A nanobody against a hemerythrin-like domain-containing protein

A histidine on a helix of the target, a hemerythrin-like domain-containing protein from Campylobacterota, offered the starting nanobody a ring suited to both hydrogen bonding and packing. All structures and outcomes described here were computed, and none was tested experimentally.

Target sequence: MFFDLFSSKNKKIVKRWMKEHEEIVTLAHKIIAAYSSNNHILAKKELISLNNTAVNHLMNEDIELYKLLKKRNDMHHKIESDIKKFKENFSETKINLMKFLTYYSKAETPLDESFFDQFNSLVGILGERIDFEENNLYQKLEAI

Starting nanobody: EVQLVESGGGLVQAGGSLRLSCVASGITVEKAELAWYRQPPGNERDWVATIVGTLKVYADSVKGRFTVSRDNAKNTLYLQMNSLEPEDTATYYCWDLGSQIWGQGTLVTVSS

Structure prediction before any mutation:
Amino acid sequence: MFFDLFSSKNKKIVKRWMKEHEEIVTLAHKIIAAYSSNNHILAKKELISLNNTAVNHLMNEDIELYKLLKKRNDMHHKIESDIKKFKENFSETKINLMKFLTYYSKAETPLDESFFDQFNSLVGILGERIDFEENNLYQKLEAI
Amino acid sequence: EVQLVESGGGLVQAGGSLRLSCVASGITVEKAELAWYRQPPGNERDWVATIVGTLKVYADSVKGRFTVSRDNAKNTLYLQMNSLEPEDTATYYCWDLGSQIWGQGTLVTVSS
């Protein structure tokens, strides 16, 4: 009971982030559907939405994980190693995704075959990140 | 070579159920990001559901009625469709993100 009061912030954060993961995956596959139907106008519109959602999610997640690294107590020490591995594994990919989304979200930038190949590759890497977060990092975050 | 073969489509009355299968070769279903899409007659292809790792995500129009799953031993992706509506009438396609390969599709017709 008392632990629920102190842990409820992290459970709410994890619940929000998991919902944002669903939205990101939804938008990614809607872009695939639109592009595959040669509806590049709709694909661009969905891409702009993905850029906003994904950038906000990644920035907010980085801020909260950074705060956890600054705290020094026994519970945060157990998650610290996982956070450092997470940042090492995904930080360059995050930068590449944000640059890619910013570039192709511009109205004048055409959605060519290079876009689609890179997009599918980046969505795959994002899926790996989501899987790691939900099966490793988030479960530990909820426990502190 | 990656191949995806859908099956299980057919004619069903509204309120009924169907289970679609997508048998894969050239990839491992367990490790893949896989999705179901559908194309209603005369319309654009729509996204239905995606599975990546343990995450399952559904389009709003099918949420609560459709379930995506894997059978790793059979290297097969499934779509369980319950409470079918005439608006679910479409050719259903399996998609592998990594190879960008589509299956040939299986037709589902839901009669009122």

Numbering was sequential along each chain, not by an antibody scheme. Every mutation was in the nanobody, and each design was made from and compared with the best so far, the incumbent.

(1) p.Leu55Gly removed a CDR2 side chain that packed against target Glu22 and Val25. The result was a large predicted loss. The model could not place the nanobody reliably, perhaps because glycine gave up nonpolar surface and loosened the loop.

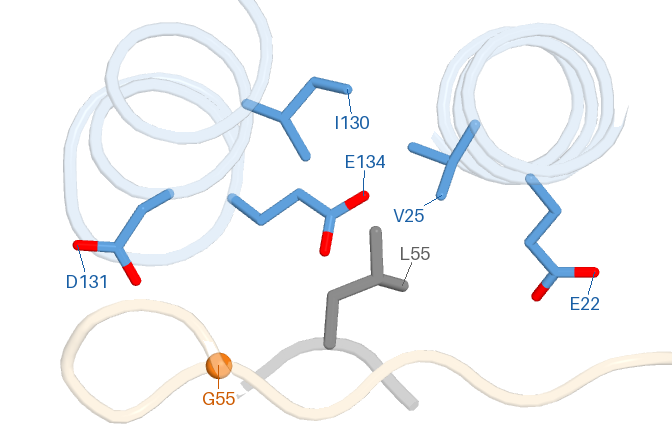
p.Leu55Gly near target Glu22, Val25 and Glu134, with the old side chain gray, the new residue orange and target residues blue. These views use one predicted model apiece and draw its polar contacts as dashes; a bond that most other predictions lack is treated as absent in the text.

(2) p.Glu33Lys+p.Thr54Arg+p.Leu55Lys+p.Leu97Phe spanned all three CDRs. Glu33 and Thr54 had hydrogen-bonded to target His29 and Asn135, respectively; Leu55 had touched Glu22 and Val25, and Leu97 Val123. A large loss was predicted. Lys33 formed a salt bridge with target Glu128, Lys55 paired with Glu22 and Glu134, and Phe97 packed on His29, Ile32 and Val123, but Arg54 only grazed Asp131 and Asn135. Exposed charge pairs may have been poor compensation for the lost hydrogen bonds.

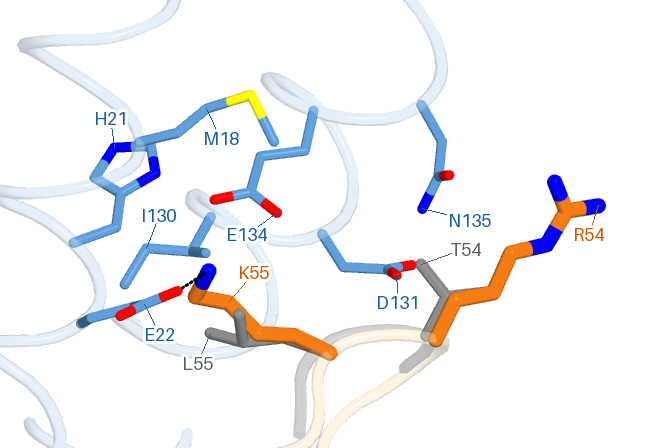
p.Leu55Lys+p.Thr54Arg near target Glu22, Asp131, Glu134 and Asn135.

(3) p.Thr54Ile+p.Leu55Pro+p.Val57Arg+p.Leu97Tyr replaced the hydroxyl bonded to target Asn135, the CDR2 pair covering Glu22 and Val25, and the CDR3 contact with Val123. This brought a large predicted loss. No dependable binding mode emerged; proline may have distorted CDR2, but its effect was not isolated.

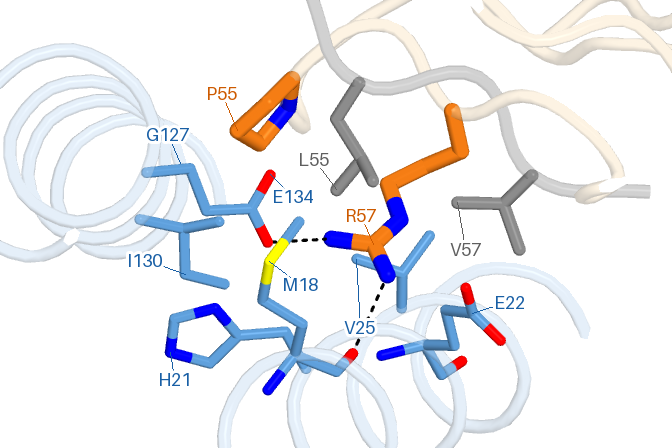
p.Val57Arg+p.Leu55Pro near target Glu22, Val25 and Glu134.

(4) p.Ala35Pro+p.Thr50Ser+p.Gly53Ser+p.Leu55Gln altered CDR1 and CDR2. Ala35 and Gly53 had brushed target His29 and Asp131, respectively; Thr50 had bonded to His29 and packed on it and Val25; Leu55 had met Glu22 and Val25. The predicted loss was large, and the docking uncertain. Backbone strain from proline and reduced nonpolar packing were both possible causes.

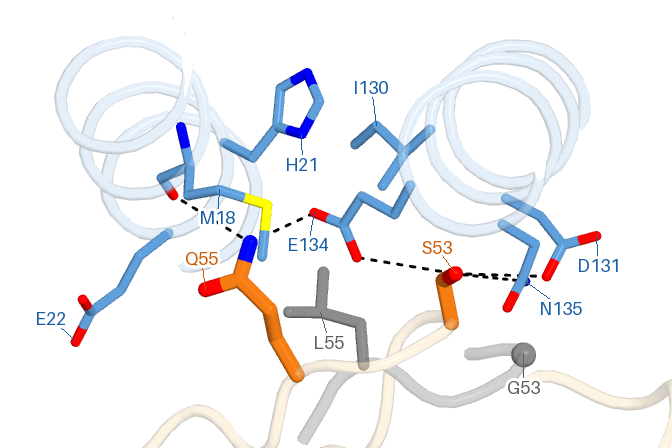
p.Leu55Gln+p.Gly53Ser near target Glu22, Asp131 and Glu134.

(5) p.Trp95Val shortened the CDR3 residue resting on target Ile32. A large predicted loss followed, with no trustworthy placement. Valine, though hydrophobic, probably could not fill the space left by the indole ring.

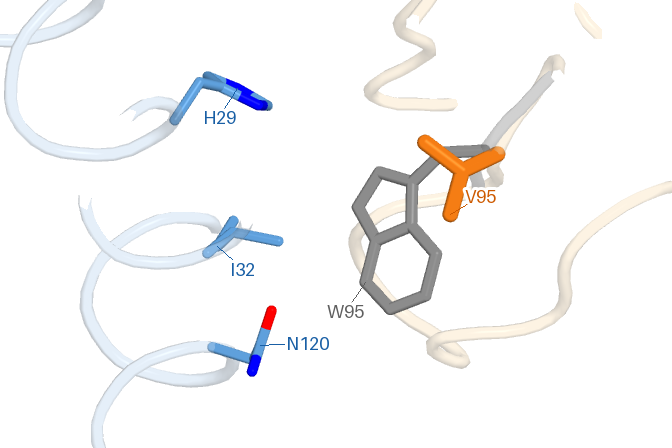
p.Trp95Val laid onto the incumbent's pose, near target His29, Ile32 and Asn120.

(6) p.Thr50Val exchanged hydroxyl for methyl in the CDR2 residue that packed on target Val25 and His29 and hydrogen-bonded to the latter. It gave a large predicted loss and an unresolved binding mode. Because the two side chains are nearly the same shape, the missing hydrogen bond was the likeliest cause.

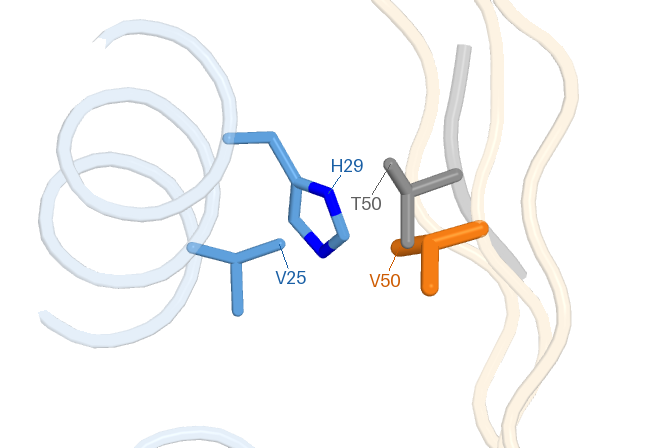
p.Thr50Val beside target Val25 and His29.

(7) p.Glu33Leu made the CDR1 hydrogen-bond partner of target His29 nonpolar. The model predicted a loss. Leu33 packed on target Gly124 instead, and nanobody Tyr37 lost its bond to the His29 backbone, suggesting that the polar network around the histidine was worth more than the new packing.

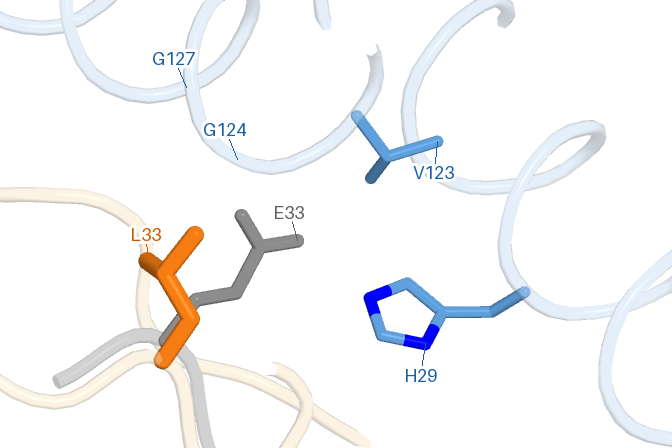
p.Glu33Leu near target His29, Val123 and Gly124.

(8) p.Glu33Leu+p.Thr50Ala+p.Val57Gly+p.Gln100Phe changed the CDR residues bonded to target His29, along with Val57, which lay on Glu22 and Val25, and Gln100, which lay on Asn120. The outcome was a large predicted loss. The complex was poorly defined, consistent with designs 6 and 7, although the mutations' contributions could not be separated.

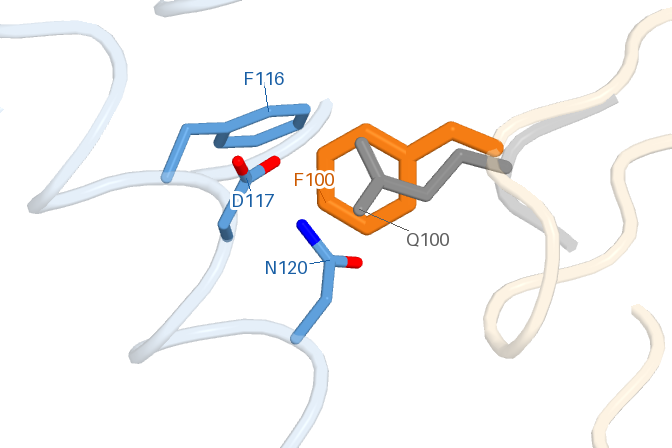
p.Gln100Phe laid onto the incumbent's pose, near target Phe116, Asp117 and Asn120.

(9) p.Gln100Leu removed the CDR3 amide lying against target Asn120. This was a large predicted loss, with no reliable docking. The polar surroundings, including target Asp117, may have suited an amide better than a hydrocarbon.

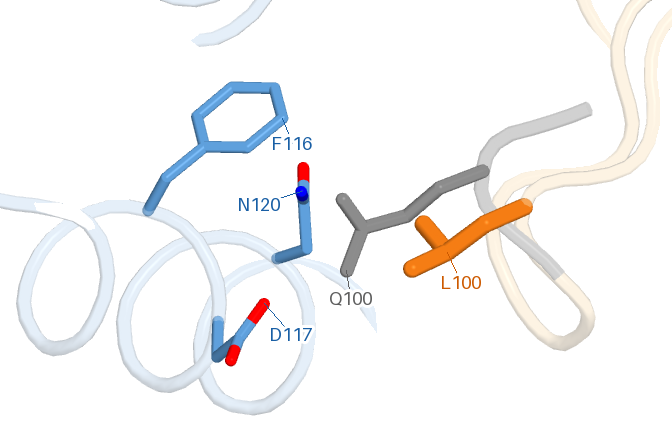
p.Gln100Leu near target Phe116, Asp117 and Asn120.

(10) p.Leu55Ile moved the branch point of the side chain touching target Glu22 and Val25. It produced a predicted gain and became the incumbent. Ile55 packed against target Asp131 and Glu134 instead, and the backbone of nanobody Thr54 bonded to Asp131. Nanobody Glu44 and Trp95 also reached target Asn39 and Phe116, respectively. Branching nearer the backbone may have settled CDR2 against the helix bearing Asp131.

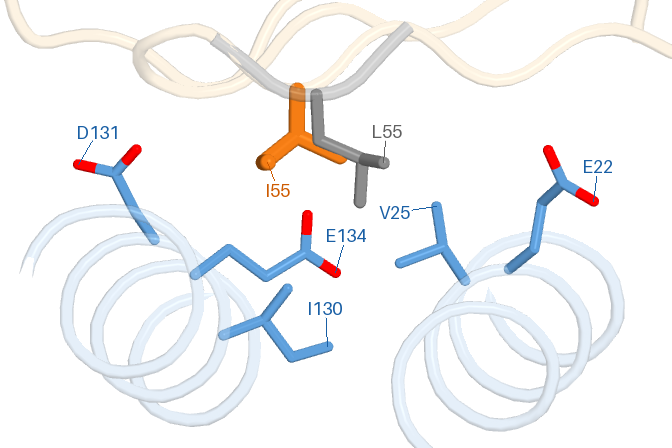
p.Leu55Ile among target Glu22, Val25, Ile130, Asp131 and Glu134.

(11) p.Thr54Ser, made with Ile55 in place, trimmed a methyl from the residue bonded to target Asn135 and, through its backbone, Asp131. A loss was predicted. Serine kept these bonds, so the contacts offered no explanation; threonine may have held the loop more firmly.

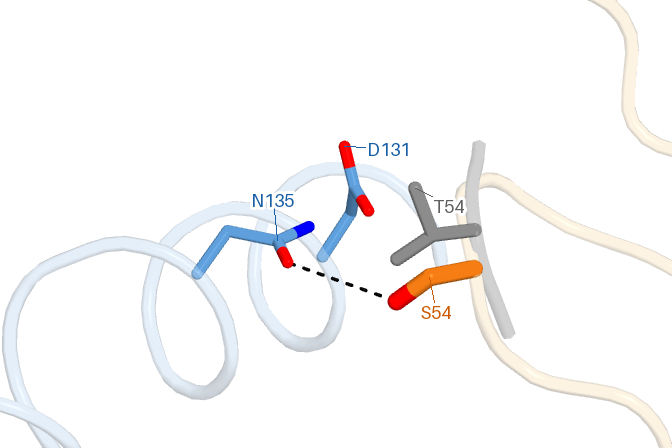
p.Thr54Ser beside target Asp131 and Asn135.

(12) p.Val52Leu lengthened the CDR2 side chain lying over target Gly127. The change led to a large predicted loss. Leu52 still met Gly127, and nanobody Gln100 gained a bond to target Asn120. However, nanobody Tyr37 lost its bond to the His29 ring and its packing on Ile32, and Glu44 lost a bond to target Asn39. The extra bulk probably shifted the nanobody on the helices.

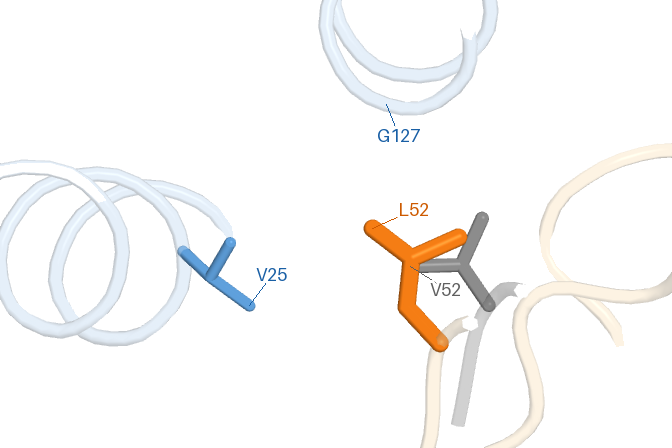
p.Val52Leu near target Val25 and Gly127.

(13) p.Glu33His put an imidazole where glutamate had bonded to and packed on target His29. The predicted loss was large. His33 kept a hydrogen bond to His29, and nanobody Val52 and Trp95 gained packing on Val25 and His29, respectively. Yet nanobody Tyr37 lost its bond to the His29 backbone and Glu44 left target Asn39, suggesting that the ring displaced the framework.

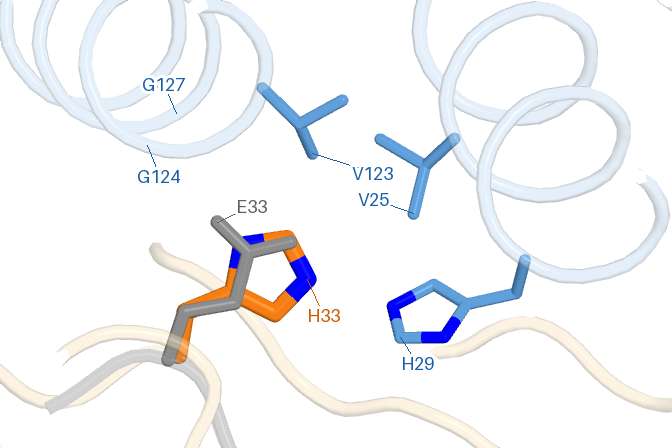
p.Glu33His near target Val25, His29 and Gly124.

(14) p.Thr28Ile+p.Glu33His+p.Gly53Arg+p.Val57Tyr altered CDR1 and CDR2. Thr28 had made no stable target contact, Glu33 had bonded to target His29, Gly53 had skimmed Asp131, and Val57 had covered Glu22 and Val25. Together they gave a predicted gain and a new incumbent. Ile28 made no lasting contact, His33 bonded to His29, Arg53 packed on Asp131, and Tyr57 covered Glu22 and Val25. Nanobody Thr50 lost its Val25 packing, Thr54 bonded to Asp131 by side chain rather than backbone, and Asp60 approached the like-charged target Glu22. Larger CDR2 side chains may have offset or accommodated His33, unfavorable alone, but no single mutation could be credited.

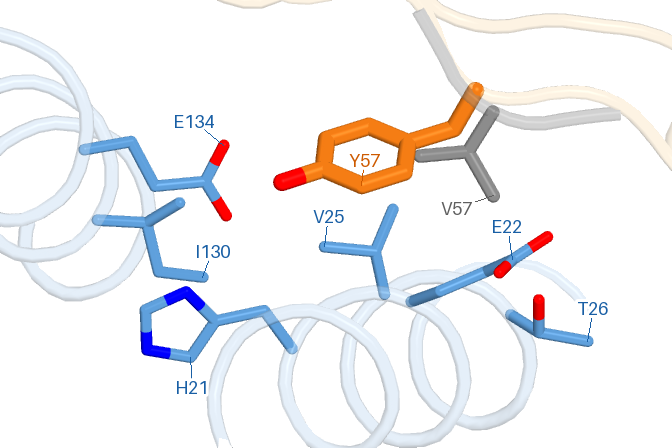
p.Val57Tyr near target Glu22, Val25 and Thr26.

(15) p.Ala35Val+p.Thr54Lys+p.Tyr57Ser+p.Trp95Glu was built on design 14. Ala35 had brushed target His29, Thr54 had bonded to Asp131 and Asn135, Tyr57 had covered Glu22 and Val25, and Trp95 had packed on Ile32 and Phe116. A large predicted loss resulted, with no settled placement. Putting charge against that hydrophobic patch was one plausible cause among several.

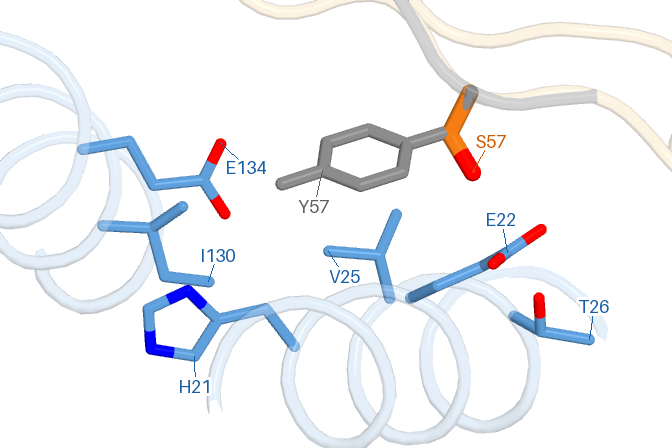
p.Tyr57Ser laid onto the incumbent's pose, near target Glu22, Val25 and Thr26.

Design 14, which retained p.Leu55Ile, was the best overall, with a confidently modelled interface and a large predicted gain over the start.

Final nanobody: EVQLVESGGGLVQAGGSLRLSCVASGIIVEKAHLAWYRQPPGNERDWVATIVRTIKYYADSVKGRFTVSRDNAKNTLYLQMNSLEPEDTATYYCWDLGSQIWGQGTLVTVSS

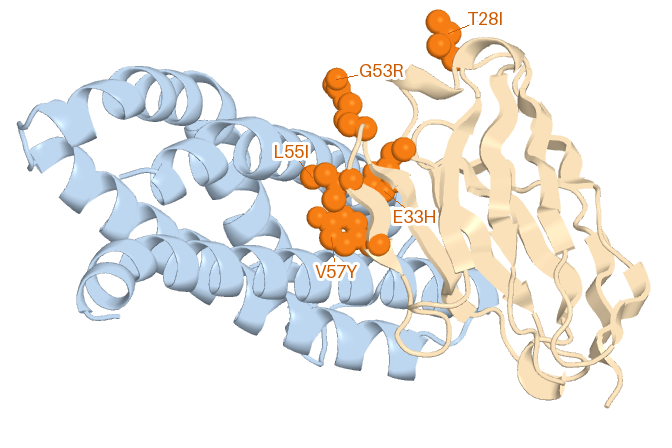
The final complex, with the target pale blue, the nanobody pale orange and side chains differing from the start as orange spheres.

The predictions favored surrounding target His29 with hydrogen-bond partners: nanobody Thr50, Tyr37 and a polar residue at 33, where histidine was favored only alongside other mutations. Framework Tyr37, Glu44, Arg45 and Trp47 were never mutated, but they engaged the target between Thr26 and Asn39, and several losses coincided with weakened Tyr37 or Glu44 contacts.

Elsewhere, the predictions favored a large aromatic at nanobody position 95 against target Ile32 and Phe116, and a polar amide at 100 beside Asp117 and Asn120. In CDR2 they favored compact valine at 52 over target Gly127, threonine at 54 by Asp131 and Asn135, and isoleucine at 55 against Ile130 and Glu134. Arg53 and Tyr57 were supported only in combination. The predictions argued against nonpolar replacements at 33, 50 or 100, extra bulk at 52, shrinking 54, 55 or 95, and trading established hydrogen bonds for surface salt bridges.